The target was an alkyl sulfatase dimerisation domain-containing protein from Pseudomonadota.

Target sequence: MGQGYGKVSWSIRAIWESYAGWFHHQSTTELYSVPAQSINADLIELAGGVNALVKRANDKFSSKEYEQALHLLDIVLSVNSSELSAVTLSIQVHEALLPLTDNFWLSAWLNNQLKLLKGGHTEALKV

Starting minibinder sequence: DEKIRKKRKIKILKEIIRNYGKQFSPEDIKKIEIVLEIIKEKADDDLKKEVEELLELLKEIKKK

This is the structural model for those sequences.
Amino acid sequence: MGQGYGKVSWSIRAIWESYAGWFHHQSTTELYSVPAQSINADLIELAGGVNALVKRANDKFSSKEYEQALHLLDIVLSVNSSELSAVTLSIQVHEALLPLTDNFWLSAWLNNQLKLLKGGHTEALKV
Amino acid sequence: DEKIRKKRKIKILKEIIRNYGKQFSPEDIKKIEIVLEIIKEKADDDLKKEVEELLELLKEIKKK
Repeated sequence: MGQGYGKVSWSIRAIWESYAGWFHHQSTTELYSVPAQSINADLIELAGGVNALVKRANDKFSSKEYEQALHLLDIVLSVNSSELSAVTLSIQVHEALLPLTDNFWLSAWLNNQLKLLKGGHTEALKV
Repeated sequence: DEKIRKKRKIKILKEIIRNYGKQFSPEDIKKIEIVLEIIKEKADDDLKKEVEELLELLKEIKKK
């Protein structure tokens, strides 16, 4: 069971939330859950801003702590989905994760995330 | 003053987590913990104490 379909540290929840596409900050439940959005913005401010989180995410990426890097970037992207520094690093983390898995579901998820990240970034640049 | 404002924000976050924290996913809790470590590294002694109390609260929530 080396694939760890039910045991992959990158959880089925993450697959589900990507399928929903907007679950982190656009679902009705997230809008009414007292603090999800408020906590993220305050956390960013208290940590010293987007640059501080992205710098820490880059440190985590450099030490191959990919899940922690993604968590930090997810907070930034939940507040501003077009934040270039976070999009750029998220692409790098997903690209690093892709060759590490032999799980078809995870590979399909990572490829779709890369498509969304690169497509959104590319579309902004085309305009 | 900025120090007082930051301390107030941490106290508000503590109350939110105390009241709603067990509704947070394990992933949300981990995200909060990672950022709190960043905040703690930059904090003066007073703010650091508040952040440490919040980290302990999160540990208790994770046990449940």

All structures and changes in binding were predicted computationally, not measured in the laboratory.

The first mutant combined Y20W and K30M. Y20, on the binder's first helix, rested against target V34, while K30, on its second helix, formed a salt bridge with target E67 and touched target H71. Predicted binding was weaker, and the starting design remained the running best. The mutant could not be placed reliably on the target. The larger ring or the lost charge may have been responsible, but their effects could not be separated.

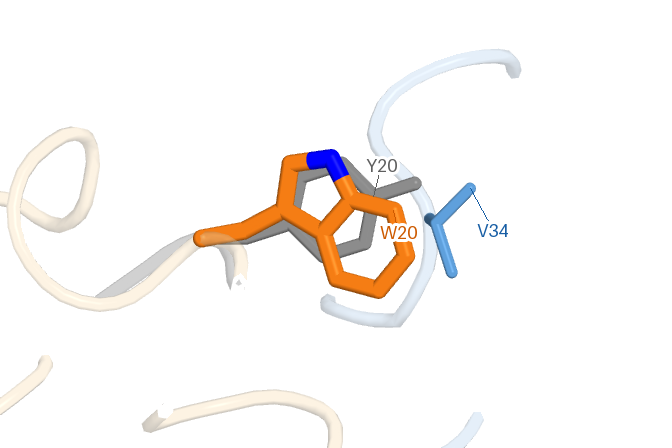
Y20W laid onto the earlier design's pose, with the old side chain in gray, the new one in orange and target V34 in blue. Only one of the repeated predictions is pictured each time, with dashes for its possible hydrogen bonds; the description keeps to bonds found in a majority of the models.

L54A shortened a leucine on the binder's third helix that had no lasting contact with the target. Predicted binding became much weaker, and the leucine stayed. No dependable complex emerged. Interface contacts did not explain the loss, though the leucine may have helped hold the binder's helices together.

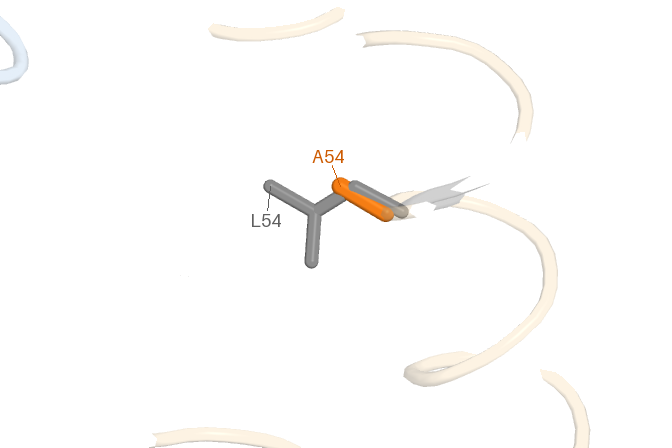
L54A laid onto the earlier pose, with no target residue near enough to be drawn.

K31L replaced a second-helix lysine that lay against target H71, D74 and I75 and formed a salt bridge with D74. The mutant was predicted to bind much more weakly and was discarded. Its position on the target was uncertain. Leucine offers a hydrocarbon surface, as the stem of lysine does, but the missing charge opposite the aspartate probably mattered.

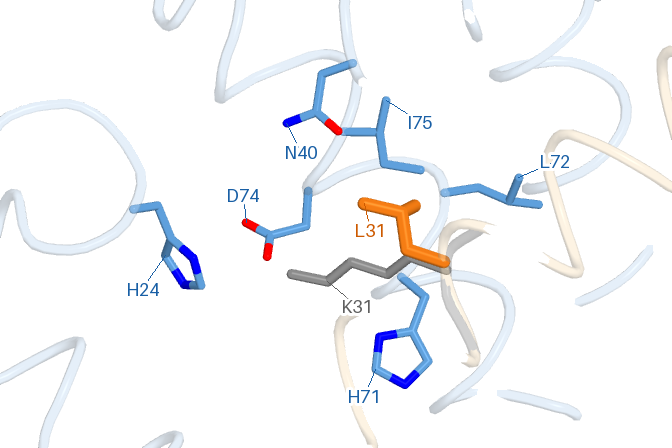
K31L laid onto the earlier pose, near target H71, D74 and I75.

K9R and I38S were made together. Binder K9 touched target D42 and L46 and formed salt bridges with D42 and E45, while binder I38 leaned on target A47 and R56. The pair greatly weakened predicted binding, and neither substitution was kept. The new contacts could not be assigned. Arginine preserved the charge whereas serine gave up nonpolar surface, which made I38S a plausible but unproven cause.

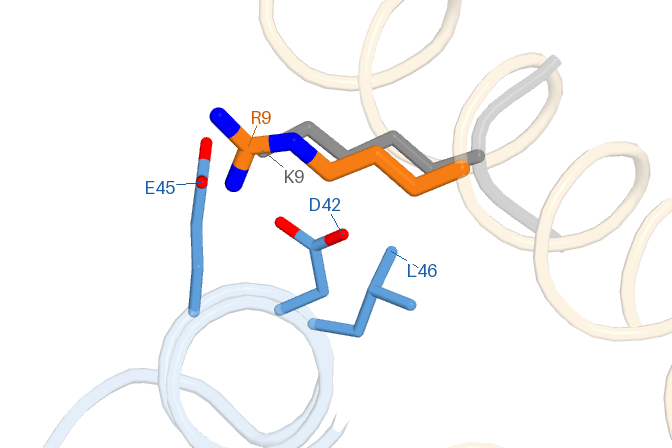
K9R laid onto the earlier pose, beside target D42, E45 and L46.

K42Q altered a second-helix lysine that was hydrogen-bonded to the backbone of target A47. Predicted binding was essentially unchanged, so the running best retained its lysine. Glutamine made a hydrogen bond to the same backbone, suggesting that a neutral donor served about as well here as a charged one.

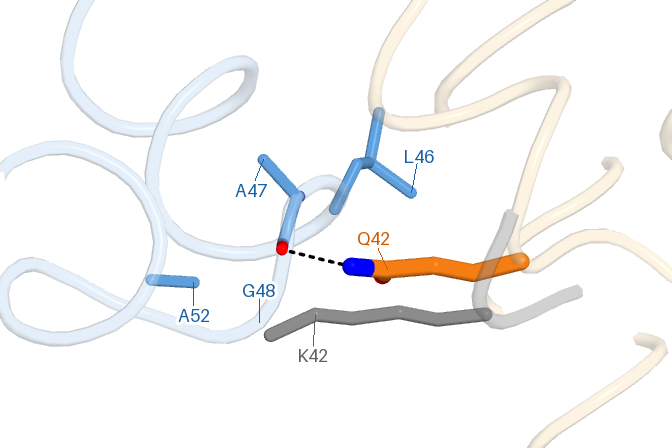
K42Q beside target L46, A47, G48 and A52.

The next mutant paired K42Q with K31Y, changing both the lysine bonded to target A47 and the lysine lying along target H71, D74 and I75. Much weaker binding was predicted, and the mutant was set aside. It had no well-defined binding mode. Since K42Q alone had been neutral, K31Y was the likely cause: tyrosine, like leucine, could not form a salt bridge with target D74.

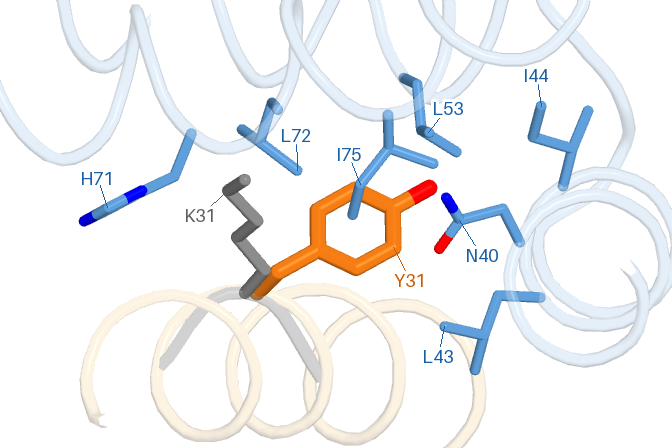
K31Y laid onto the earlier pose, with target residues including L43, H71, L72 and I75.

L13F introduced an aromatic ring on the first helix, where leucine had touched target I39. Predicted binding was far weaker, and the substitution was dropped. No trustworthy arrangement of the complex was found. Phenylalanine is also hydrophobic, so the difficulty probably lay in fitting a broad, rigid ring into space suited to an aliphatic chain.

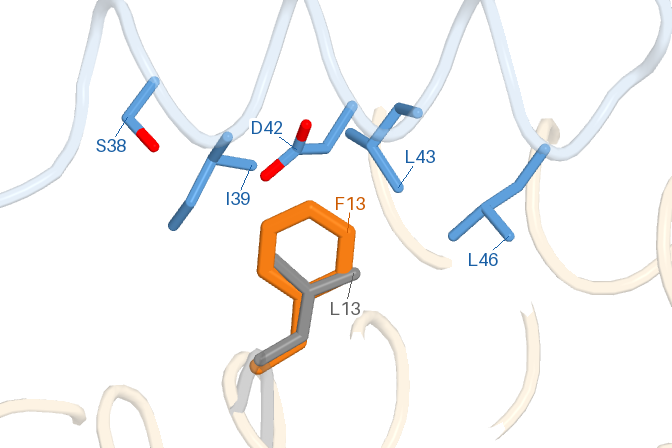
L13F laid onto the earlier pose, near target I39, D42, L43 and L46.

K31M was combined with I39Y. Binder K31 was the salt-bridge partner of target D74, and binder I39 sat against target L46 and A47. The result was much weaker predicted binding, leaving the starting design in place. The mutant's contacts remained unresolved. Methionine resembles lysine in flexibility but lacks its charge, consistent with the earlier losses at that position, although crowding by the tyrosine could also have contributed.

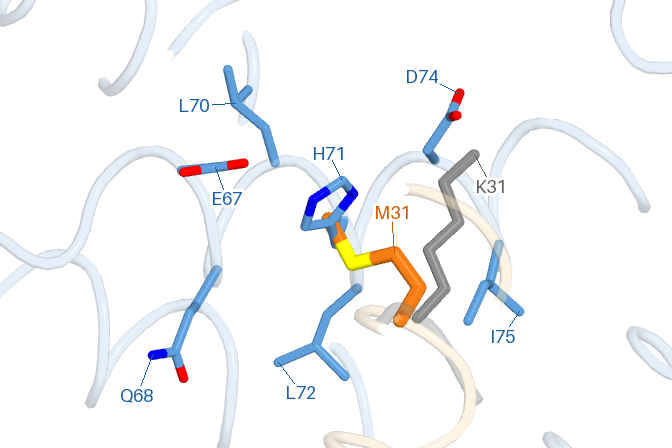
K31M laid onto the earlier pose, with target residues including H71, D74 and I75.

L13W and F24M changed the binder leucine facing target I39 and a loop phenylalanine that only grazed target P35 and I39. This mutant was expected to bind far more weakly and was not retained. It could not be positioned with confidence. Together with L13F, it suggested that binder position 13 had little room for a ring, though the effect of F24M was not isolated.

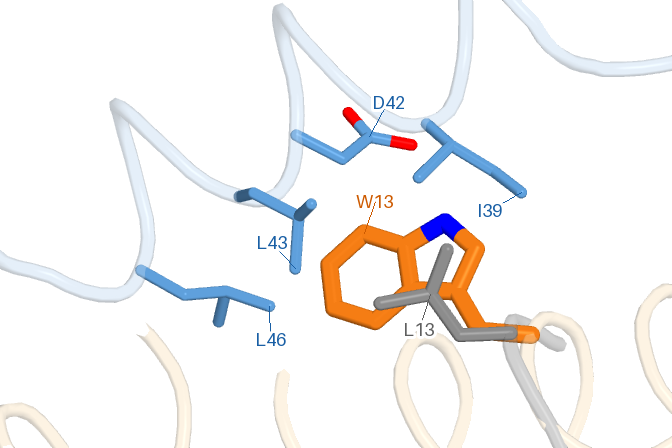
L13W laid onto the earlier pose, near target I39, D42, L43 and L46.

I16T and E27A came next. Binder I16 contacted target I39, and binder E27 lay against target H71. Predicted binding was stronger, and the double mutant became the running best. T16 maintained the contact with target I39, A27 scarcely reached H71, and binder K31 gained a hydrogen bond to that histidine. Removing the glutamate, one helical turn from K31, may have freed the lysine to engage the target, but neither substitution could be credited alone.

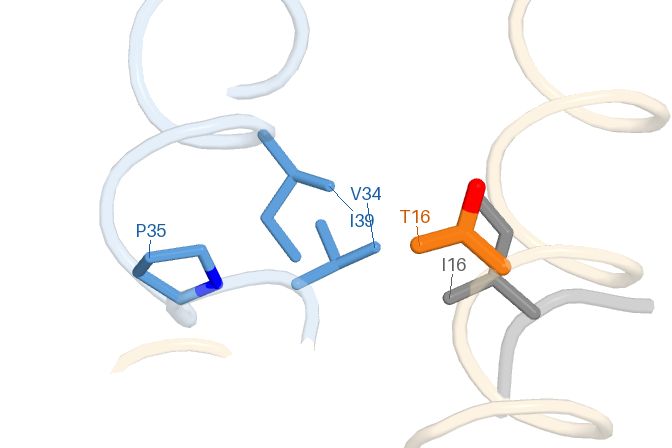
I16T beside target V34, P35 and I39.

On this background, I34L changed a second-helix residue nestled among target Q68, H71 and L72. The substitution strengthened predicted binding and was carried forward. Leucine touched the same residues, while binder I38 gained a contact with target L53. Moving the side-chain branch away from the backbone may have let the helix settle more snugly, and leucine's greater preference for helices may also have helped.

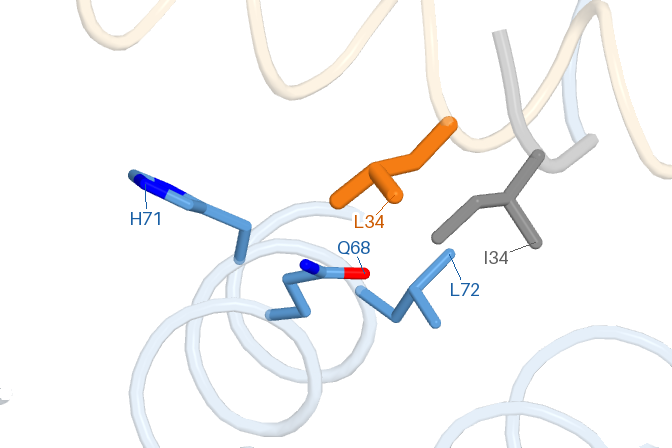
I34L among target Q68, H71 and L72.

F24W enlarged the aromatic residue in the binder's loop, which by then rested on target A36. Stronger binding was predicted, and tryptophan joined the running best. It contacted target P35, A36 and I39 and formed a hydrogen bond to the backbone of target V34. The indole probably suited this junction of target loop and helix because it offered both a wider face and a hydrogen-bond donor, which the phenylalanine ring lacks.

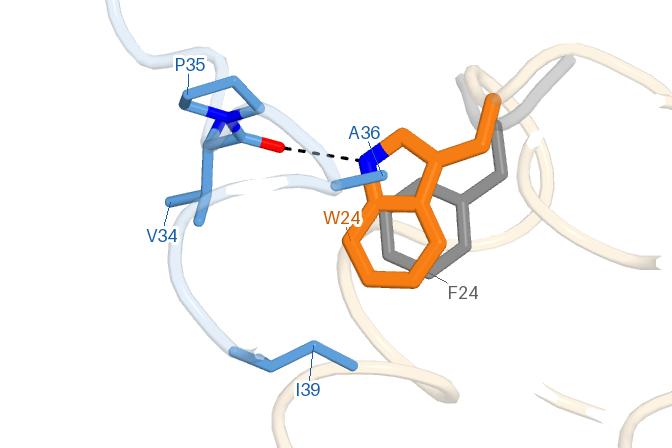
F24W near target V34, P35, A36 and I39, with the old binder laid onto the new pose.

D28E was then combined with K31L. Binder D28 touched target A36, while K31 lay against target H71, D74 and I75, with a hydrogen bond to the histidine and a salt bridge to the aspartate. Predicted binding weakened sharply, and neither substitution was adopted. No reliable binding geometry remained. D28E was not tested alone, but every mutant lacking K31 had fared similarly, pointing to the loss of the lysine's polar interactions.

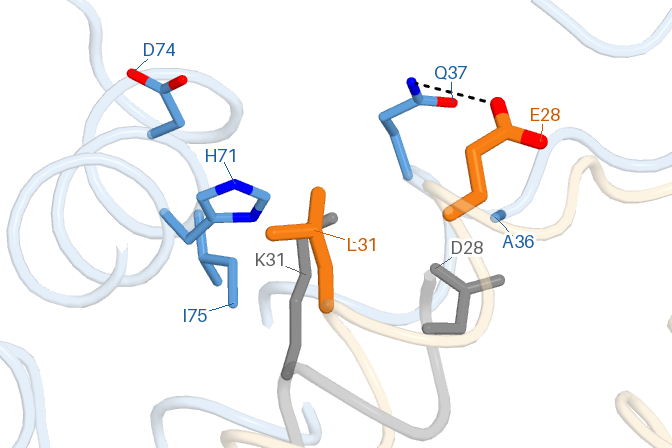
K31L and D28E with target A36, Q37, H71, D74 and I75.

V35L and I38L altered neighboring turns of the second helix. Binder V35 contacted target L43 and L53, and binder I38 contacted target A47, L53 and R56. Predicted binding was much weaker, so the running best stood. Both leucines nevertheless kept the old partners, with L35 also reaching target I75 and L38 reaching target A52. Binder I39 gained target L43, while binder K9 lost its packing against target E45. These contacts did not readily explain so large a loss; the leucines may have strained a closely fitted surface.

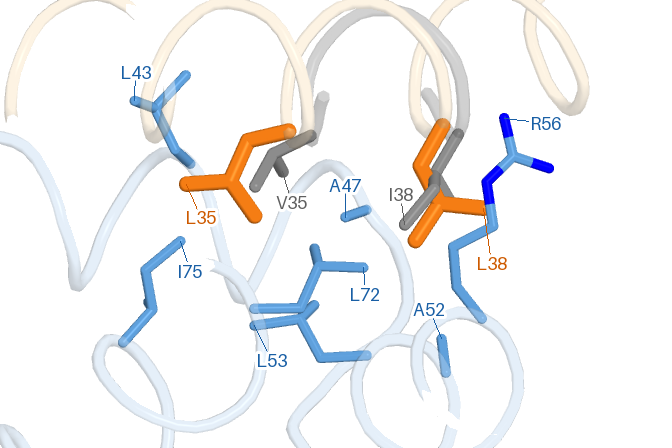
V35L and I38L with target L43, A47, A52, L53, R56, L72 and I75.

L13I and V35A changed the binder leucine against target I39 and the binder valine against target L43 and L53. The mutant was predicted to bind more strongly and became the running best. I13 still touched target I39, whereas A35 retained only target L43. Binder I39 gained a contact with target L43, and W24 lost its contact with target I39. A smaller residue at position 35 may have allowed a closer approach, in keeping with the loss when leucine was there, but each change at that position had been accompanied by another substitution.

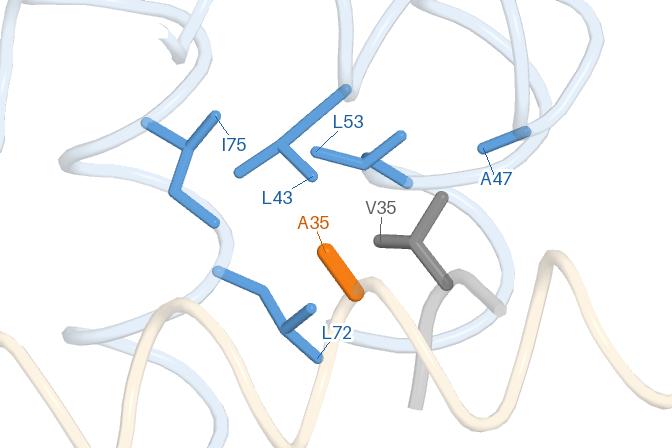
V35A with target L43, A47, L53, L72 and I75.

R5H replaced a first-helix arginine that formed a salt bridge with target E45. Predicted binding stayed about the same, and arginine was retained. Histidine made a hydrogen bond to the same glutamate, suggesting that a polar partner sufficed at this position.

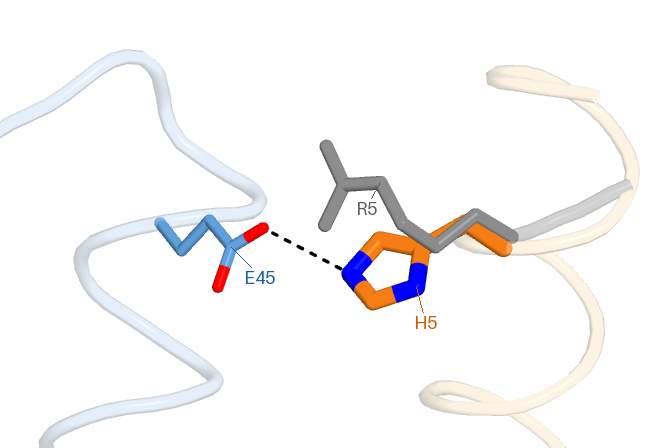
R5H beside target E45.

The best design overall carried L13I, I16T, F24W, E27A, I34L and V35A. Its predicted binding was far stronger than that of the starting design, and its interface was modelled with confidence.

Final sequence: DEKIRKKRKIKIIKETIRNYGKQWSPADIKKIELALEIIKEKADDDLKKEVEELLELLKEIKKK

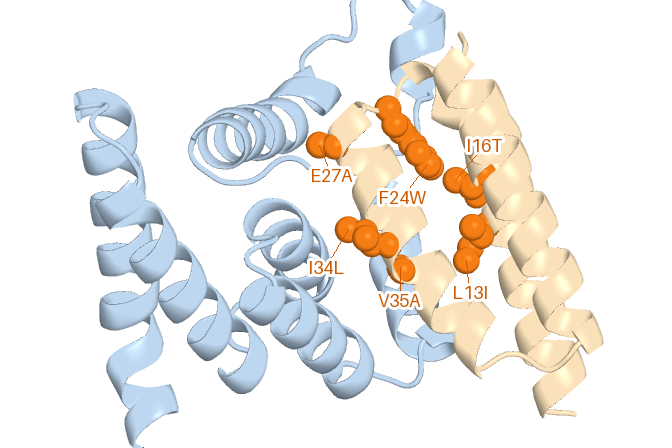
The whole final complex, with the target in pale blue, the binder in pale orange and the side chains that differ from the start as orange spheres.

Taken together, the predictions favored a binder that covered the target's nonpolar helical surface with modest aliphatic side chains and met the surrounding charges with polar ones. The clearest preference was for lysine at binder position 31, which in the final complex paired with target D74 and hydrogen-bonded to target S18 and H71. Binder L34, A35, I38 and I39 covered the patch formed by target L43, L46, A47, L53 and L72. Binder I13 and T16 met target I39, and W24 supplied a broad ring and a hydrogen bond at the target's loop. Alanine at binder position 27 was favored in combination with T16.

Binder K9 paired with target D42 and E45, and binder E41 with target R56, although neither was tested in isolation. Binder positions 5 and 42 tolerated other hydrogen-bonding side chains. The predictions argued against uncharged replacements for K31, aromatic rings at position 13 and trimming L54, even though it lay outside the interface. They also disfavored the pairs Y20W with K30M, K9R with I38S, and V35L with I38L, the last of which showed that touching more of the target did not necessarily make predicted binding stronger.